# Fitting a nanobody to an acyl carrier protein

The surface covered by this nanobody, on an acyl carrier protein from an uncultured Acetatifactor species, is a largely helical patch of hydrophobic side chains bordered by acidic ones. Structures and outcomes alike were computed, with nothing measured in the laboratory.

Target sequence: MKADDVCSKVIEILDAYMEGVEWDSIGHDAGLAEQGMDSMTFIQVVVDIEAQFDIEIPDEYLLAEKMGTIGRIVDVVCGLLDGSI

Starting nanobody: QVQLQESGGGLVQAGGSLRLSCAASGTTLSRNVSGWYRQAPGKEREFVAAILSRGRTLYADSVKGRFTISRDNAKNTVYLQMNSLKPEDTAVYYCAVNEPRPGTRRPTRYWGQGTQVTVSS

In silico complex, binder last:
């Protein structure tokens, strides 16, 4: 699956949980916590990502420094899908 | 109507232990993400721990290795076992649950009333 397709599906999931975010206007390196995502919302996003892509995200990646931006989430998902992580 | 009732708070000396309980009604904890937040005087409410519907757990760095979240599905109750307590753990501890809403994926967050934990040096 291409990174652009992964990104689109990730944004779709995030949008379902985070109302009022202008996804076109924030950078993929912008912090999702600063956009209003708290830790319980983050974990629900992770569950939906795991289901969407049929993957299991290791516990070590469930940190803001690992998955706190769109870009980092996409990198983790792509890495799991292609076996590099 | 979702209701969350915390119990188990109190005064304890540093190095001690407490176990908090949060009994839920009007929701099924085994199907939801639930957890604990805390708020110290003059500070913002901060995340402590969460447990997913399938039992996976997440902790704030400040409590990792000292606190354990668990759930008893039969009692519809979530627990926070707090070991090796420090004065900086002093706060009101709040139970929270994310309840799914019909017609949207965004859940409603419900909160308990809070229970005071005071750790003396």

Numbering is sequential along each chain rather than following an antibody scheme. Each candidate was built on and compared with the reference, the best design up to that point. CDR1, CDR2 and CDR3 are the nanobody's binding loops.

## Leucine in place of Val33, alanine in place of Arg106

Predicted binding was much stronger, and this candidate became the reference. In CDR1, leucine kept valine's contacts with target Met40, Ile43 and Gln44, perhaps filling the space better. In CDR3, position 106 gave up a salt bridge to target Glu19 and rested against target Tyr17. Neither substitution was tested alone.

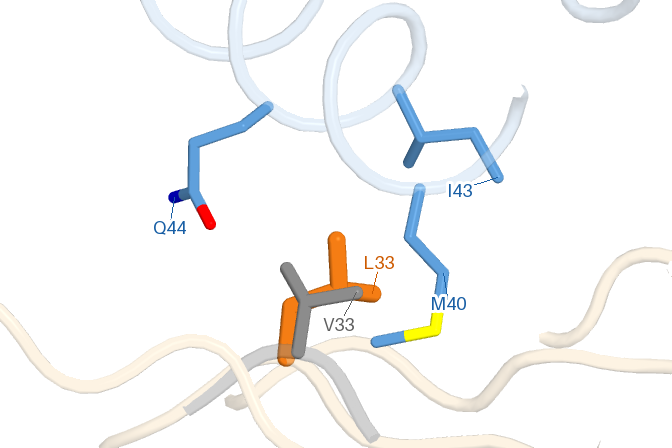
Leucine in place of Val33 beside Met40, Ile43 and Gln44, with the old side chain gray, the new orange and target residues blue. Here and below, any dashes link polar atoms that lie close in one sampled model; only those that persist from model to model count as bonds in the text.

## Valine in place of Arg105

Predicted affinity was essentially unchanged, so the reference stayed. This CDR3 arginine had packed against target Ala16, which valine only grazed, suggesting that the contact contributed little.

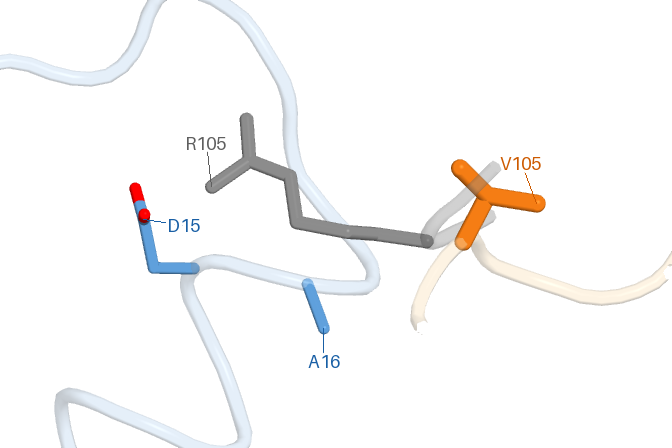
Valine in place of Arg105, near target Asp15 and Ala16.

## Aspartate in place of Asn98

The calculation disfavored this candidate, and asparagine was retained. In CDR3, Asn98 had hydrogen-bonded to the backbone of target Met40, whereas aspartate merely packed against that residue. Aspartate lacks the amide's hydrogen-bond donor and brings negative charge to an acidic surface, which may explain the loss.

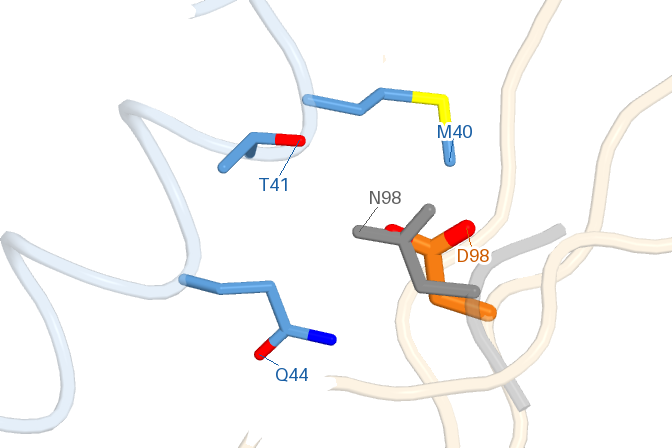
Aspartate in place of Asn98, near target Met40, Thr41 and Gln44.

## Valine in place of Leu58

Predicted binding was stronger, and valine entered the reference. This CDR2 position kept its contacts with target Ile43 and Leu62 while exchanging target Asp59 for Leu63, a more hydrophobic setting that plausibly suited it. Binder Arg105 also gained packing against target Tyr17 and a salt bridge to target Asp48.

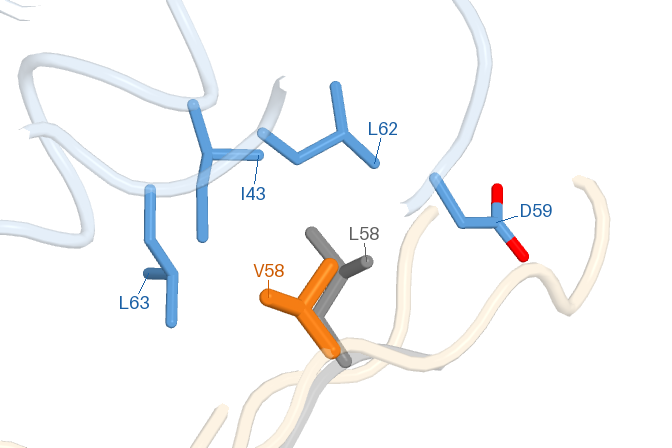
Valine in place of Leu58, among target Ile43, Asp59, Leu62 and Leu63.

## Tyrosine in place of Arg56 and of Ala96

Predicted affinity was far lower, and the pair was discarded. In CDR2, Arg56 had formed salt bridges to target Glu50 and Asp59 and a hydrogen bond to the target's Ile57 backbone; tyrosine offered only packing. Tyr96 in CDR3 still met target Met40, but the nanobody shifted, and its framework Tyr37 lost hydrogen bonds to target Asp38 and Met40. Lost charge, added bulk or both could have been responsible.

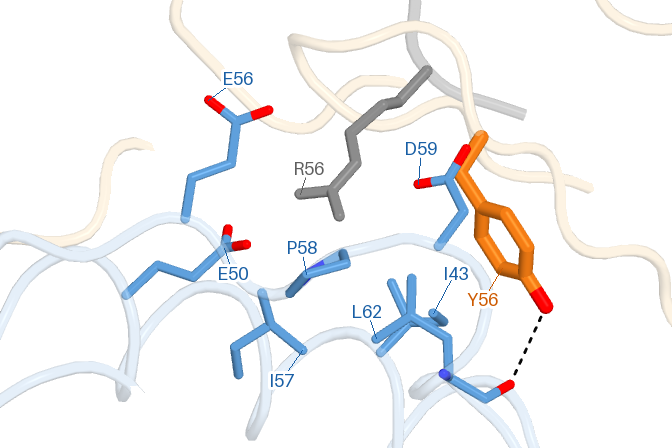
Tyrosine in place of Arg56, near target Glu50, Ile57 and Asp59.

## Phenylalanine in place of Leu29, threonine in place of Ala106

The calculation showed no clear preference, leaving the reference in place. Neither residue at CDR1 position 29 touched the target consistently. Threonine added target Ala16 to alanine's Tyr17 contact, a gain possibly offset when binder Arg105 lost its salt bridge to target Asp48.

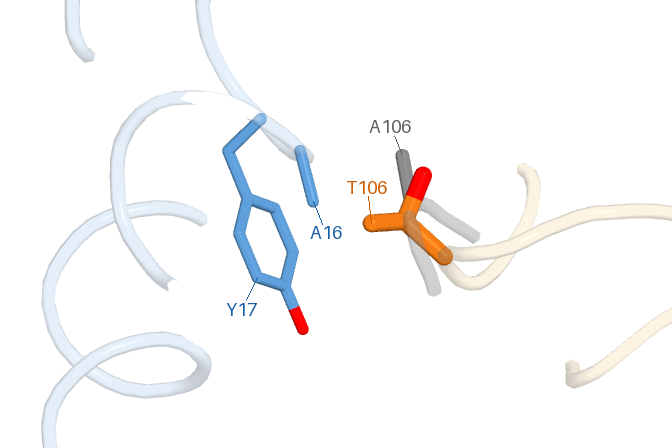
Threonine in place of Ala106, beside target Ala16 and Tyr17.

## Tyrosine in place of Arg109

This substitution was computed to be unfavorable and was dropped. The CDR3 arginine had made a salt bridge to target Asp38 and a hydrogen bond to target Thr41. Tyrosine hydrogen-bonded to both and added packing against target Met40, yet these neutral contacts apparently could not replace the charge pair.

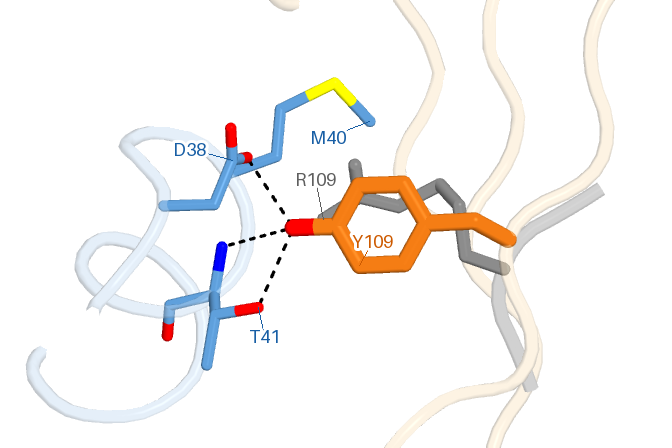
Tyrosine in place of Arg109, near target Asp38, Met40 and Thr41.

## Phenylalanine in place of Leu33, methionine of Arg56, tyrosine of Ala106, glycine of Pro107

Predicted binding was much weaker, and the reference stood. No reliable binding arrangement emerged, so new contacts could not be read. The substitutions removed Arg56's charge and altered the side chains facing target Met40, Ile43 and Tyr17, leaving the cause unresolved.

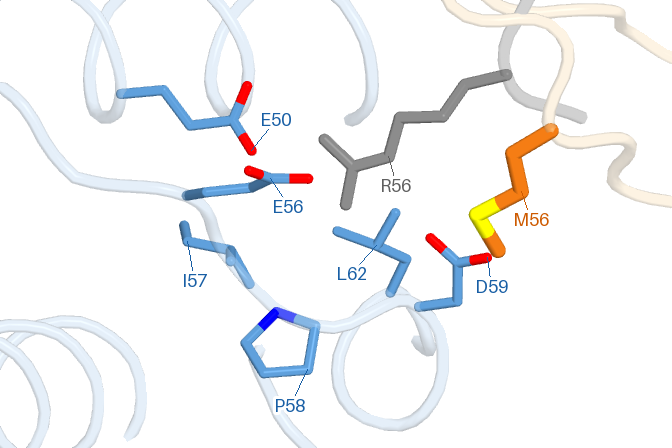
Methionine in place of Arg56, with target Glu50, Ile57 and Asp59.

## Glutamine in place of Leu33, phenylalanine of Arg56, glycine of Ala96, lysine of Arg105

The calculation strongly disfavored this set, which was abandoned. The nanobody could not be placed with confidence. Making position 33 polar beside target Met40 and Ile43 may have compounded the loss of Arg56's salt bridges.

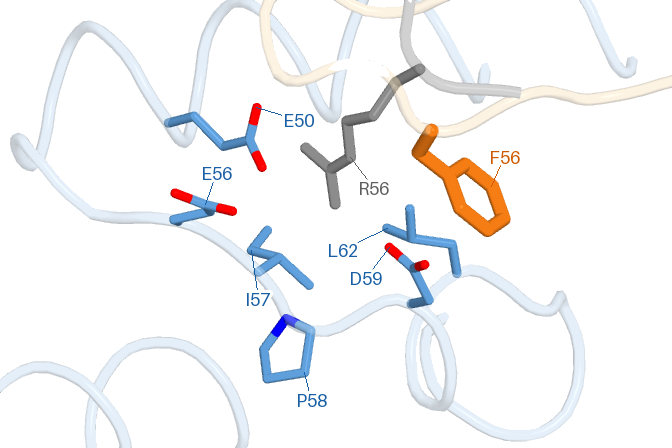
Phenylalanine in place of Arg56, with target Glu50, Ile57 and Asp59.

## Valine in place of Asn32 and of Glu99, arginine of Pro100, leucine of Thr104

Predicted affinity was higher, and all four substitutions passed into the reference. None of the original residues had held a steady target contact, and among their replacements only Arg100, in CDR3, did. It hydrogen-bonded to target Tyr17 and paired with target Asp48, while binder Arg105 moved from those residues to a salt bridge with target Asp15. Engaging more of the acidic border is a plausible explanation, although no substitution was isolated.

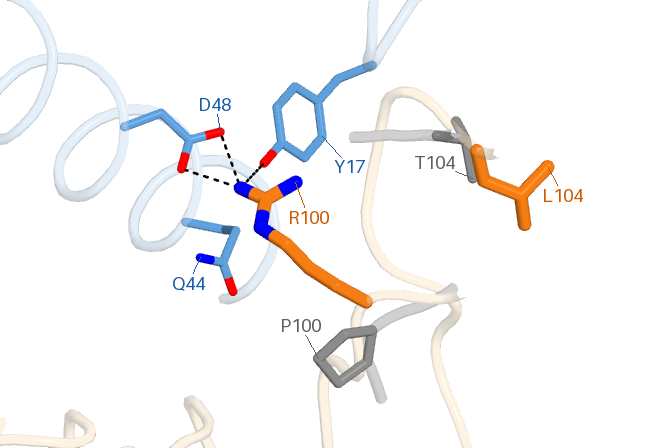
Arginine in place of Pro100 and leucine in place of Thr104, with target Tyr17, Gln44 and Asp48.

## Proline in place of Ser34, phenylalanine of Val97, glutamate of Asn98, histidine of Arg105

This combination was computed to be highly unfavorable and was rejected. Positions 34 and 97 had little target contact before or after. Glu98 lost asparagine's hydrogen bond to the target's Met40 backbone, His105 lacked the bridge to target Asp15, and binder Leu33 left target Met40 and Ile43. As with aspartate, an acid at 98 may have been poorly suited.

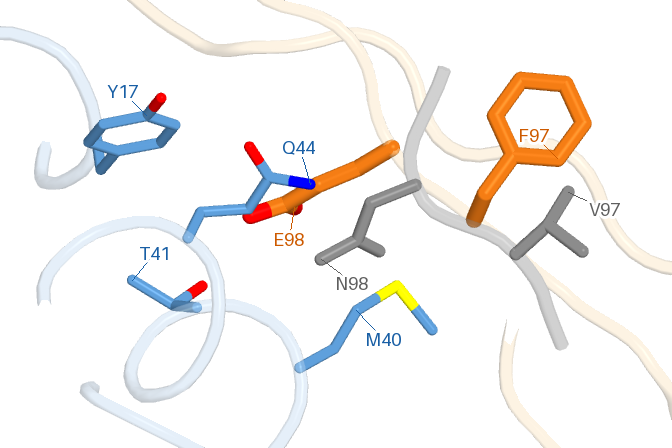
Glutamate in place of Asn98 and phenylalanine in place of Val97, with target Tyr17, Met40 and Gln44.

## Isoleucine in place of Leu33, glycine in place of Ala96

Predicted binding stayed about level, and the reference was kept. Isoleucine held target Ile43 and Gln44 but lost Met40, which glycine only brushed. Some loosening there seemed tolerable, perhaps because binder Tyr37 and Phe47 still covered the methionine.

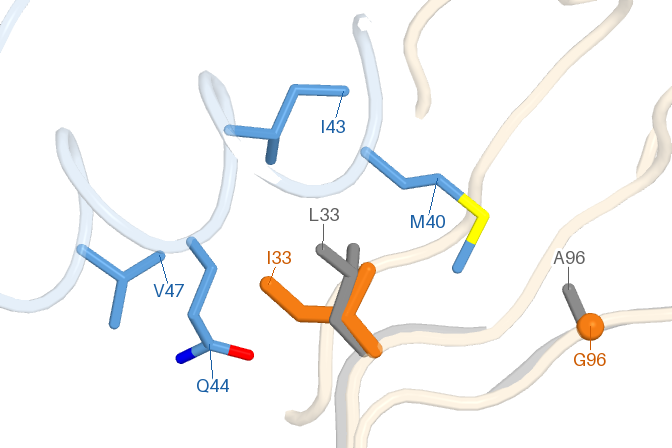
Isoleucine in place of Leu33 and glycine in place of Ala96, near target Met40, Ile43 and Gln44.

## Valine in place of Gly35, tyrosine of Arg56, methionine of Tyr59, tryptophan of Ala96

Predicted affinity fell sharply, and nothing was carried forward. Val35 and Trp96 both packed against target Met40, but the nanobody shifted and its Leu33 lost that contact, suggesting crowding. Tyr56 reached the target's Leu62 backbone but gave up arginine's salt bridges, while Met59 lost a marginal contact with target Leu63.

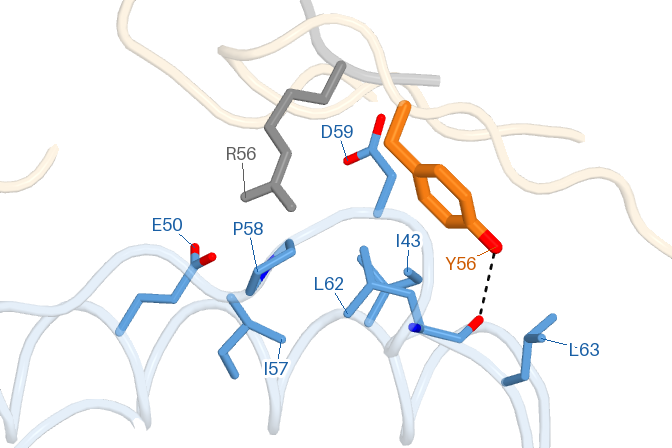
Tyrosine in place of Arg56, near target Glu50, Asp59 and Leu62.

## Isoleucine in place of Ser34, tyrosine of Gly35, tryptophan of Val58, tyrosine of Arg100

This candidate was heavily disfavored by the calculation and set aside. It yielded no dependable model of the complex. Larger side chains facing target Met40 and Leu62 may not have fitted, and the charge opposite target Asp48 was also gone.

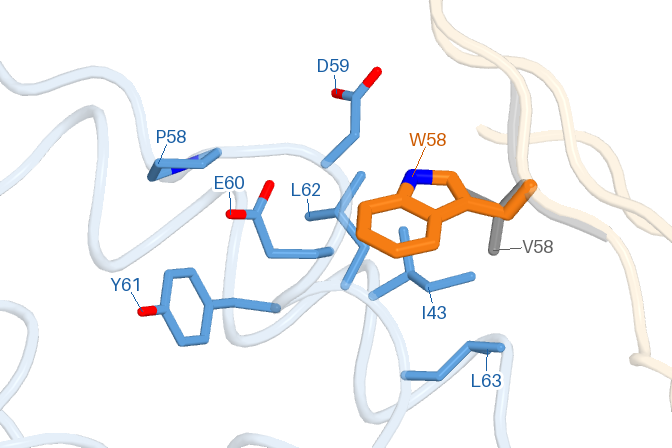
Tryptophan in place of Val58, laid onto the reference pose beside target Ile43, Leu62 and Leu63.

## Glutamine in place of Ala96, threonine in place of Ala106

Predicted binding was weaker, so both alanines remained. Threonine preserved the contacts with target Ala16 and Tyr17, but glutamine scarcely reached target Met40, and binder Asn98 and Arg100 lost hydrogen bonds. Threonine had been tolerated in an earlier pairing, making the longer, polar glutamine the likelier cause.

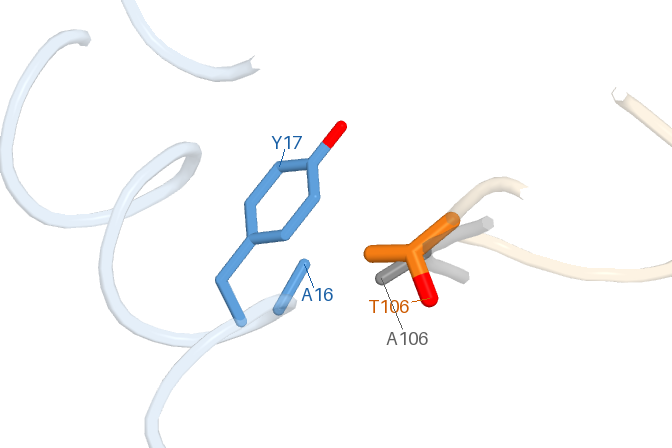
Threonine in place of Ala106, next to target Ala16 and Tyr17.

## Histidine in place of Tyr59, tyrosine of Asn98, isoleucine of Ala106, threonine of Pro107

The computed effect was strongly unfavorable, and the reference held. His59, like tyrosine, only skimmed target Leu63. Tyr98 traded hydrogen bonds with the target's Met40 backbone and Gln44 for one with Asp38. Ile106 moved to target Glu19, and Thr107 lost proline's close contact with target Tyr17 and Gln44. These changes probably unseated part of CDR3.

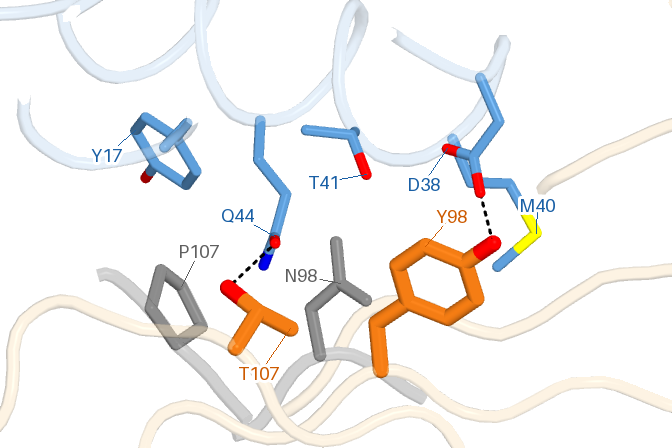
Tyrosine in place of Asn98 and threonine in place of Pro107, with target Tyr17, Asp38, Met40 and Gln44.

## Phenylalanine in place of Leu33, tyrosine of Ser34, threonine of Tyr59, serine of Arg100

Predicted affinity was much lower, and the set was not adopted. Phe33 kept leucine's partners, and positions 34 and 59 remained peripheral. Short, neutral serine lost arginine's bonds to target Tyr17 and Asp48, the clearest change in contacts, though not necessarily the whole cause.

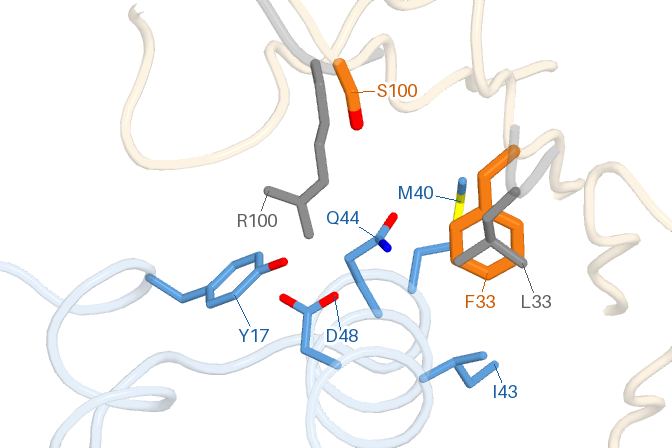
Phenylalanine in place of Leu33 and serine in place of Arg100, with target Tyr17, Met40, Ile43 and Asp48.

## Valine in place of Gly35, glutamine in place of Arg109

The calculation strongly disfavored the pair, and it was discarded. Both new side chains packed against target Met40, but arginine's bonds to target Asp38 and Thr41 vanished. Binder Phe47 and Asn98 also lost contacts with that methionine, consistent with crowding adding to the cost of lost charge.

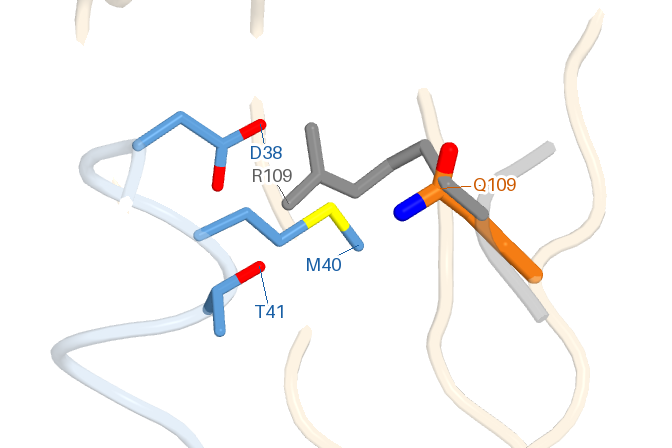
Glutamine in place of Arg109, near target Asp38, Met40 and Thr41.

## Tyrosine in place of Leu52, leucine of Arg56 and of Arg105, histidine of Arg100

Predicted binding was far weaker, leaving the reference unchanged. Tyr52 in CDR2 kept target Val47 but lost Ile43. Replacing the arginines removed their salt bridges to target Asp15, Asp48, Glu50 and Asp59, and a new bridge from binder Arg54 to target Glu50 apparently could not compensate.

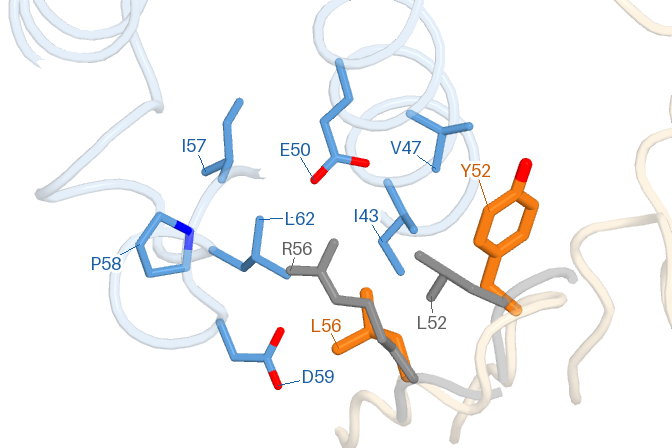
Leucine in place of Arg56 and tyrosine in place of Leu52, near target Ile43, Val47, Glu50 and Asp59.

## The resulting design

The best design carried Val32, Leu33, Val58, Val99, Arg100, Leu104 and Ala106 as its substitutions. Its interface was modelled with confidence, and its predicted binding was much stronger than that of the starting nanobody.

Final sequence: QVQLQESGGGLVQAGGSLRLSCAASGTTLSRVLSGWYRQAPGKEREFVAAILSRGRTVYADSVKGRFTISRDNAKNTVYLQMNSLKPEDTAVYYCAVNVRRPGLRAPTRYWGQGTQVTVSS

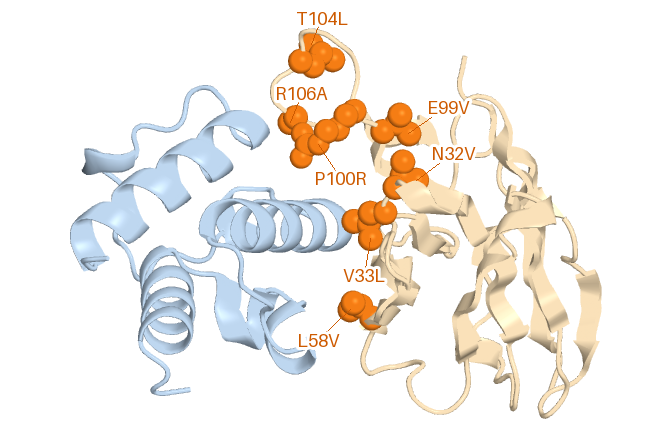
The final complex, with the target pale blue, the binder pale orange and the substituted side chains as orange spheres.

## What the target wants from a binder

The predictions favored a hydrophobic center over target Met40, Ile43, Val47, Leu62 and Leu63, supplied by binder Leu33, Tyr37, Phe47, Leu52 and Val58. They favored small residues at binder positions 35 and 96, the hydrogen-bonding amide of Asn98, and compact Ala106 and Pro107 against target Tyr17.

Around that center, they favored arginine at binder position 56 for target Glu50 and Asp59, at 100 for Asp48, and at 109 for Asp38. Only position 109 among these was tested alone, and arginine was not needed everywhere: position 106 did without it, and 105 tolerated valine in an early reference.

The changes to avoid, by these calculations, were neutralizing the arginines at 56, 100 and 109, placing an acid at 98, and enlarging positions 35 or 96 against target Met40. Much of this evidence came from combined substitutions, and whether any design really binds remains unknown.